# Designing a helical minibinder against a wheat serine protease

## The surface being covered

The target is a serine protease from wheat, *Triticum aestivum*; the sequence used may be one domain of it. The patch considered here is built from three kinds of surface. A helix offers Pro180, Leu181, Tyr184, Met185, Met188 and Asn189, which is mostly greasy. Beside it, strand residues Gln135, Phe139 and Thr140 lie near the loop residue Asp138. Around these run more loops: one from Glu95 to Phe102, and a glycine-containing stretch from Phe193 to Thr199 that includes Asp197. The patch therefore mixes oily ground with acidic spots.

Every structure and every outcome below comes from a structure prediction model; nothing was measured in an assay.

Target sequence: MSVVKLEVTRNGVDSTGTGFVVHYHGRTCLVMTARHCVHIVHGRVAITVLLPRPGPGVGEVRFPGATVLRSGPVDLALLRLDNVVGEFRPMIFAEVPNVTSFRGVVVYVHGFYPHAGGTVVRPGRFPGHINGVYQLGDFTYLDGDFTSESGTSGGPVTMGDRVIGVNVQSVGGSRCAVSPLTLYMTFMNWCGFNGGDHTIAAMIQRLAA

The binder is a 77-residue helical minibinder. Its starting sequence was the first working design, and the model could not place it reliably on the target.

Starting design: SEDAFFAFFDAIFDRFKLPEERYMLIRFYAKRSSTESAKQLLKFVKKRLKKSKDKEQRKALKKGIKEVKKIIKEKKQ

Co-folded model of the target and the binder:
Amino acid sequence: MSVVKLEVTRNGVDSTGTGFVVHYHGRTCLVMTARHCVHIVHGRVAITVLLPRPGPGVGEVRFPGATVLRSGPVDLALLRLDNVVGEFRPMIFAEVPNVTSFRGVVVYVHGFYPHAGGTVVRPGRFPGHINGVYQLGDFTYLDGDFTSESGTSGGPVTMGDRVIGVNVQSVGGSRCAVSPLTLYMTFMNWCGFNGGDHTIAAMIQRLAA
Amino acid sequence: SEDAFFAFFDAIFDRFKLPEERYMLIRFYAKRSSTESAKQLLKFVKKRLKKSKDKEQRKALKKGIKEVKKIIKEKKQ
Repeated sequence: MSVVKLEVTRNGVDSTGTGFVVHYHGRTCLVMTARHCVHIVHGRVAITVLLPRPGPGVGEVRFPGATVLRSGPVDLALLRLDNVVGEFRPMIFAEVPNVTSFRGVVVYVHGFYPHAGGTVVRPGRFPGHINGVYQLGDFTYLDGDFTSESGTSGGPVTMGDRVIGVNVQSVGGSRCAVSPLTLYMTFMNWCGFNGGDHTIAAMIQRLAA
Repeated sequence: SEDAFFAFFDAIFDRFKLPEERYMLIRFYAKRSSTESAKQLLKFVKKRLKKSKDKEQRKALKKGIKEVKKIIKEKKQ
């Protein structure tokens, strides 16, 4: 399973969100999500990653104790689970996001609806179209007519079998996803790179080490 | 070295071809780099502008030049 549900407790207050697996090797799992799903100003945060139970049953497998490996400054966070065995399937980022044709491109936002009775077995896949790319402050975003329902924050935006964005809380209340450019710049920043020809896949490998 | 910086930015520009993407890359690097590296970036963007014919590319590169000069000035003060 690539798309995961997050249960987050911050100072005794529970919330849910969406994340997705970006790395699984040697019992180490990395999960990407929106920073606002896991961010805390003070106190303690507890993060549990939930996978649907494999097989015919209903329910989920719980992986508590995820930690924040990297966060921000854009609304992104990278989580780490150590010593875990599960059906984690990493998603792959688009490395050459030439989207001169982003306008009208069909994409899917993946995530969990909060009102699905609390026992959401599988993430929803919500079709949409990208209207454009826009800049706000230091970051670029995908603008589109895709869903931003509560609980879908932190989920991937896919074009075919590649991740091109991450659904986040918009500045100003509009639907938005972090763009491929800002994803690239974020991984560069998280790795401490100020130059060089790096792929997102290579940078994820470095962060997992 | 200056040659290594230019090769890096040529490769990155080959990946991100949209004018707005190139502007954001220029701004991103300038903000994170030393004053000396930002000056090298300024040279790169000026060289790229001389070769550029597309109006929107030229507009973004000119905006990038202005932004790098502003960032360099801020780093000194």

## E21V

This mutation replaced Glu21, early in the binder's second helix, with valine. The design is expected to be a weaker binder, so Glu21 stayed. Neither version had a dependable placement, so no contact can explain the result. The swap did remove a negative charge and leave a greasy side chain, which may have suited this position less well.

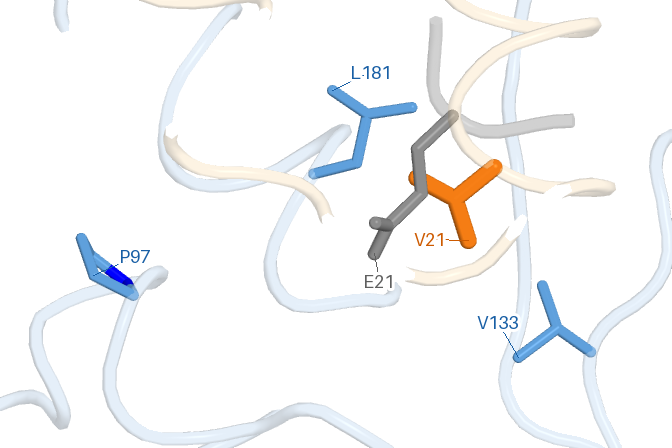
Close-up of E21V, with the old side chain in gray, the new one in orange and the target's Pro97, Val133 and Leu181 in blue. Throughout, dashed lines are the polar contacts of just the one model drawn; some don't hold up in repeat predictions, and the text doesn't count them.

## R27V

Arg27, further along the binder's second helix, became valine. Again the design is expected to be a weaker binder, and the working design was unchanged. The pose remained unreliable before and after. One plausible reason is the loss of a positive charge near the target's acidic Asp138.

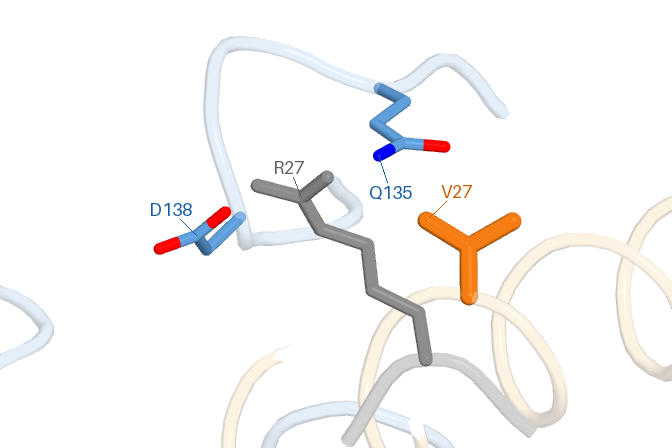
Close-up of R27V, with the target's Gln135 and Asp138.

## F16I and M24N

Two mutations came together: Phe16, in the loop between the binder's first two helices, became isoleucine, and Met24, in the second helix, became asparagine. The pair is expected to make a weaker binder and was dropped. With no trustworthy pose on either side, contacts cannot say why. The pair gave up an aromatic ring and a greasy side chain, a possible cost on an oily surface, but the two effects cannot be separated.

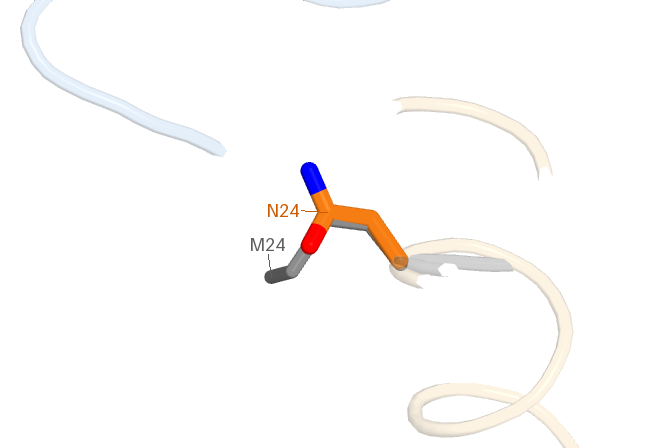
Close-up of M24N, with the old binder laid onto the new pose and no target residue near enough to be drawn.

## F28T

Phe28, in the middle of the binder's second helix, was changed to threonine. This design is expected to bind less strongly than the working design, which kept its phenylalanine. The model still gave no reliable placement. Threonine is smaller, more polar and not aromatic, so it probably offers less to a greasy neighbor such as the target's Met185.

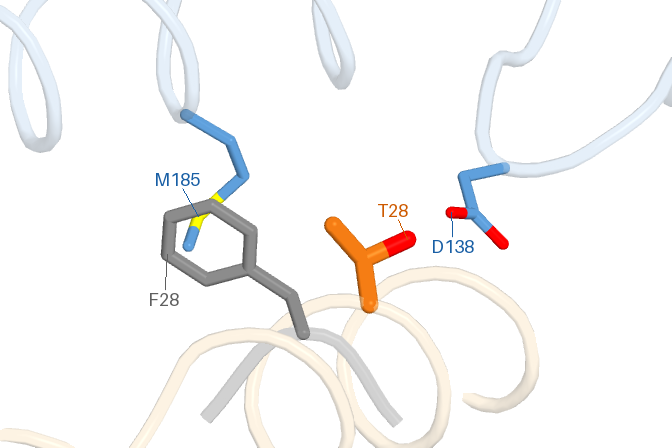
Close-up of F28T, with the target's Asp138 and Met185.

## I12G

In the binder's first helix, Ile12 became glycine. The design is expected to be a stronger binder, and Gly12 was carried forward. Gly12 itself made no lasting contact with the target, and there was no reliable earlier pose to compare, so the contacts leave the gain unexplained.

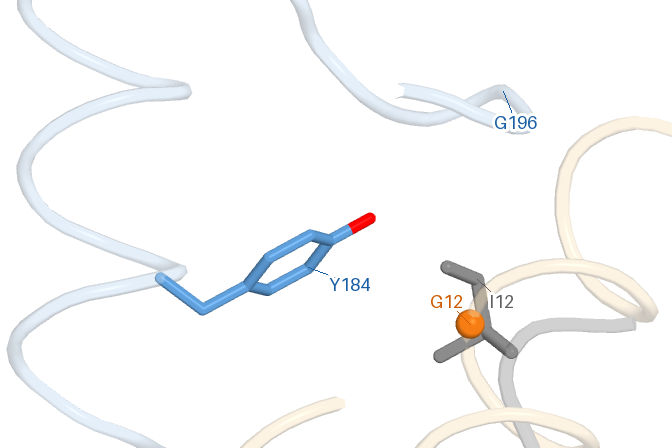
Close-up of I12G, with the target's Tyr184 and Gly196.

## A4E and F5S

Near the start of the binder's first helix, Ala4 became glutamate and Phe5 became serine. Together they are expected to give a much stronger binder, and both were carried forward. None of the old or new side chains held a steady contact with the target. The recorded change was elsewhere: the binder's Arg32 now rested against the target's Asn194. That alone hardly accounts for so large a gain, and the two mutations cannot be credited separately.

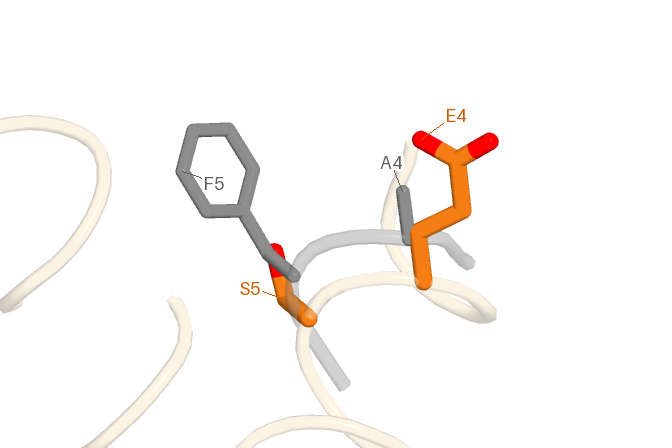
Close-up of A4E and F5S, with no target residue near enough to be drawn.

## Y29F

Tyr29, in the binder's second helix, became phenylalanine. The design is expected to be a much weaker binder, so Tyr29 was kept. The tyrosine had lain against the target's Gly195; the phenylalanine made only a marginal contact with Asn194, and the neighboring Phe28 lost its hold on the target's Met188. The two side chains differ only by a hydroxyl, so that polar group seems to matter here, though the contacts do not show how.

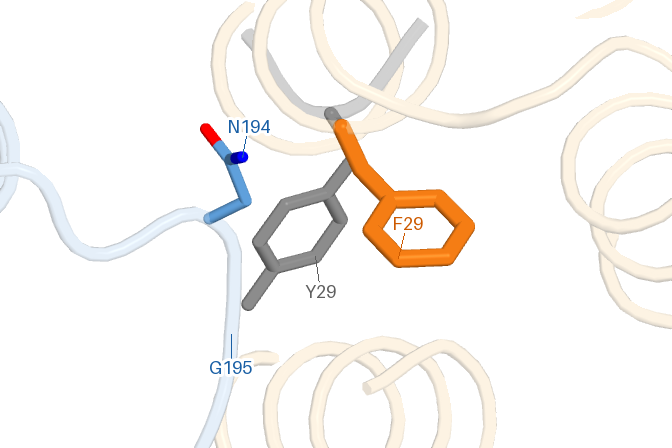
Close-up of Y29F, with the target's Asn194 and Gly195.

## Q40K

Gln40, in the binder's third helix, was replaced by lysine. The result is expected to be a weaker binder, and Gln40 stayed. Neither side chain held the target steadily. Elsewhere, the binder's Phe8 gained contact with the target's Met188 while Tyr29 lost Gly195. The loss of Tyr29's contact may have contributed, but how a distant lysine would cause it is unclear.

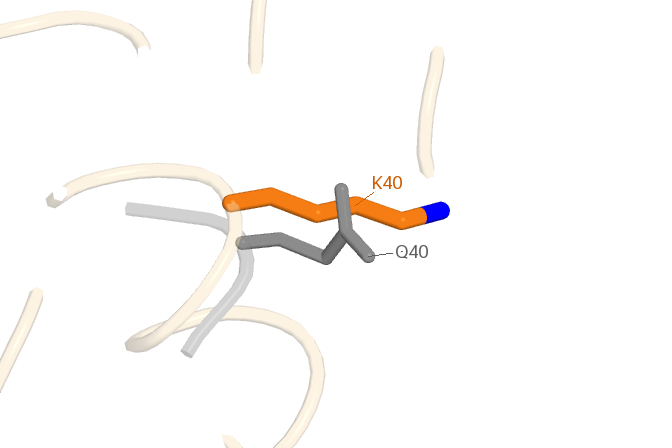
Close-up of Q40K, with no target residue near enough to be drawn.

## E21N and F28Y

Here Glu21 became asparagine and Phe28 became tyrosine, both in the binder's second helix. The design is expected to be a much weaker binder, and neither mutation was kept. Before, Glu21 lay against the target's Leu181, and Phe28 sat on Met185 and Met188. Afterwards the model no longer placed the binder reliably. Tyrosine's added polar hydroxyl may fit poorly against two methionines, but the asparagine could share the blame.

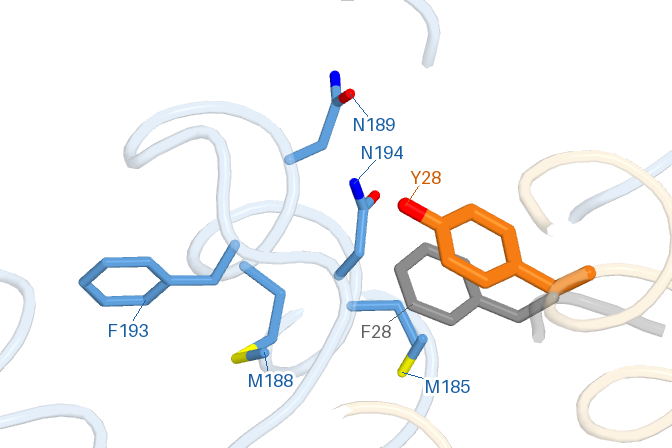
Close-up of F28Y, with the target's Met185, Met188, Asn189, Phe193 and Asn194.

## R15Y and F28Y

This design changed Arg15, toward the end of the binder's first helix, to tyrosine, again alongside F28Y. It is expected to be a far weaker binder, and the working design stood. Arg15 had formed salt bridges with the target's Glu95 and Asp197, hydrogen bonds to the backbone of Glu95 and His198, and contacts with Tyr184 and Thr199. The reliable pose disappeared with the change. Tyrosine carries no positive charge to answer those acids, a likely part of the loss, though F28Y clouds the verdict.

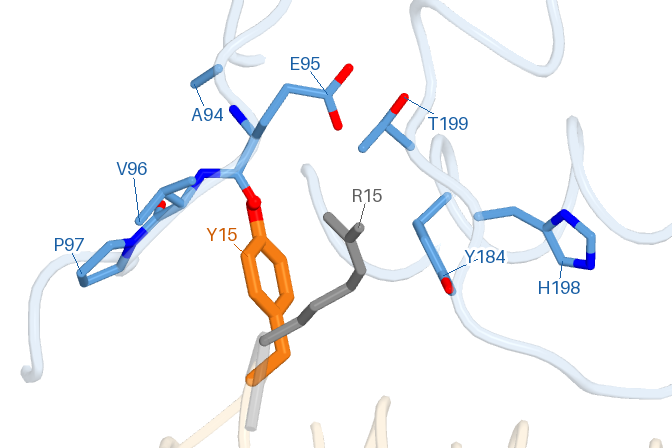
Close-up of R15Y, with the target's Glu95, Val96, Tyr184, His198 and Thr199 among the residues drawn.

## F28Y and K31R

F28Y was now paired with arginine in place of Lys31, on the same binder helix. A much weaker binder is expected, and both mutations were discarded. Arg31 kept the salt bridge that Lys31 had made with the target's Asp138, while Tyr28 kept Met185 but lost Met188. The binder's Met24, Tyr29 and Arg32 also lost contacts, with Leu181, Gly195 and Asn194 respectively. Phe8 gained Met188 and Leu25 gained Met185, without rescuing the prediction. The polar hydroxyl on Tyr28 may have disturbed the greasy contact, but the pair was not separated.

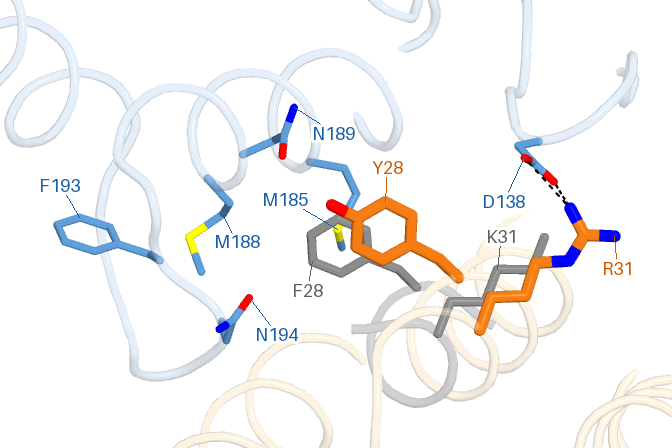
Close-up of F28Y and K31R, with the target's Asp138, Met185, Met188, Asn189, Phe193 and Asn194.

## R15Y and M24L

R15Y returned, this time with leucine replacing Met24. The design is expected to be a much weaker binder, leaving Arg15 and Met24 in place. Met24 had been touching the target's Gln135, Asp138, Thr140 and Leu181, and Arg15 had its charged contacts with Glu95 and Asp197. No reliable pose survived. Losing the positive charge at position 15 is again a plausible cause, with M24L as a possible contributor.

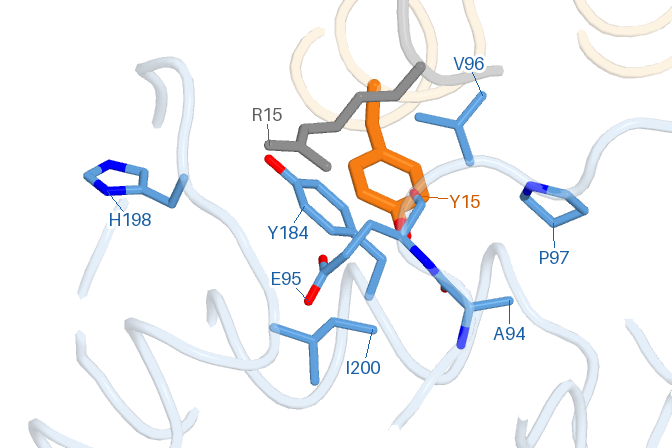
Close-up of R15Y, with the target's Glu95, Val96, Pro97, Tyr184 and His198 among the residues drawn.

## R15K

Arg15 became lysine, with no other change. This design is expected to be a stronger binder, and Lys15 was carried forward. It kept the salt bridge with the target's Asp197, the hydrogen bond to the backbone of His198 and the contact with Tyr184. It lost the links to Glu95 and Thr199 but touched Val96, and the binder's Phe8 gained a backbone-to-backbone hydrogen bond with Gly196. Retaining the positive charge probably helped preserve the site; why lysine should surpass arginine is less clear.

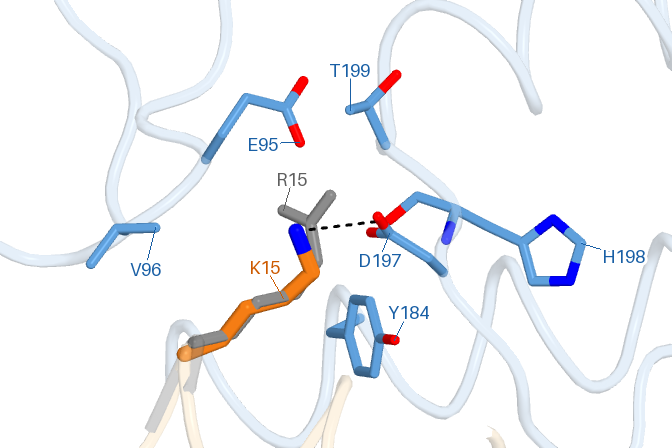
Close-up of R15K, with the target's Glu95, Val96, Tyr184, Asp197, His198 and Thr199.

## M24L

Met24 was changed to leucine on its own. The design is expected to be a weaker binder, so methionine remained. Leu24 still touched the target's Gln135, Thr140 and Leu181 but lost Asp138 and Phe139, and the binder's Lys15 lost Val96. Both side chains are greasy, so the shorter reach of leucine is a likelier reason than polarity.

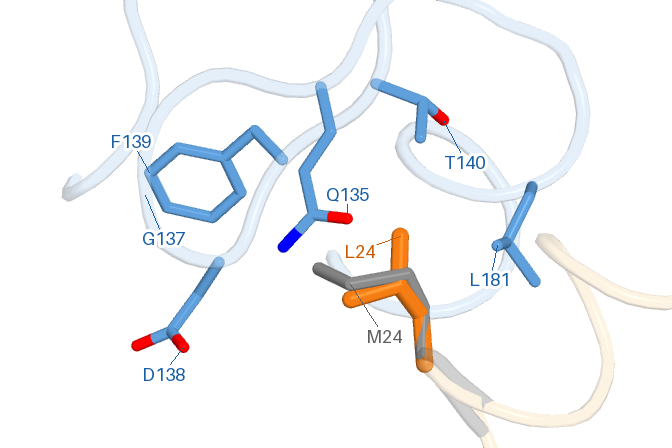
Close-up of M24L, with the target's Gln135, Gly137, Asp138, Phe139, Thr140 and Leu181.

## F28Y and K31R, again

The same pair was placed on the working design, which now carried Lys15. It is once more expected to be a much weaker binder, and neither mutation was adopted. Arg31 again held the target's Asp138. Tyr28 touched Asp138 and Met185 but not Met188, while the binder's Phe8 moved onto both methionines and lost its contacts with Gly196, as did Ala11. A poorer match between tyrosine's hydroxyl and the greasy methionines remains plausible, but K31R was present too.

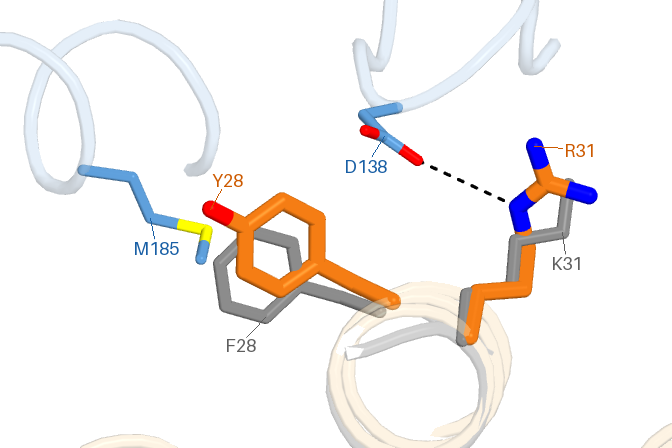
Close-up of F28Y and K31R, with the old binder laid onto the new pose and the target's Asp138 and Met185.

## The final design

The best design overall was the one that gained R15K, on top of I12G, A4E and F5S. It is expected to be a much stronger binder than the starting design, and the model placed it on the target with confidence.

Final design: SEDESFAFFDAGFDKFKLPEERYMLIRFYAKRSSTESAKQLLKFVKKRLKKSKDKEQRKALKKGIKEVKKIIKEKKQ

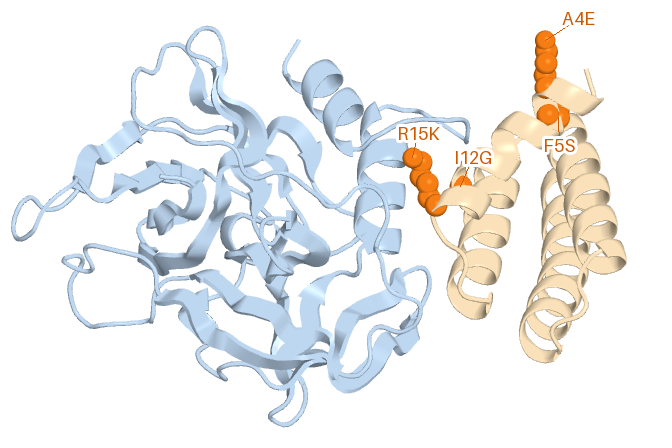
The whole final complex, with the target in pale blue, the binder in pale orange and the side chains that differ from the start as orange spheres.

## What this target wants from a binder

The predictions favor greasy side chains over the target's helix. Phe28 covers Met185 and Met188, and Phe16 reaches Pro180, Leu181 and Tyr184. At position 28, threonine alone was predicted to be weaker, and tyrosine much weaker each time, though always with a partner mutation. Met24 spans Leu181 and the nearby strands; leucine alone was predicted to cost binding, while asparagine was tried only alongside F16I.

They also favor positive charge facing the acids. Lys15 pairs with Asp197, and Arg27 and Lys31 pair with Asp138. Lysine was preferred to arginine at position 15; tyrosine there fared badly, though never tested alone. Arginine at 31 kept its salt bridge, but its own effect is unknown because F28Y always came with it.

Near the glycine-containing loop, Tyr29 is best left alone: even phenylalanine was predicted to be much weaker. Phe8 and Ala11 also meet this loop, but neither was mutated.

Finally, contacts do not tell the whole story. Gly12, Glu4 and Ser5 came with predicted gains without steadily touching the target, the last two only as a pair, and Q40K was predicted to hurt from outside the interface. The predictions advise against removing positive charge beside the acids, or trading Phe28 and Met24 for smaller or more polar side chains.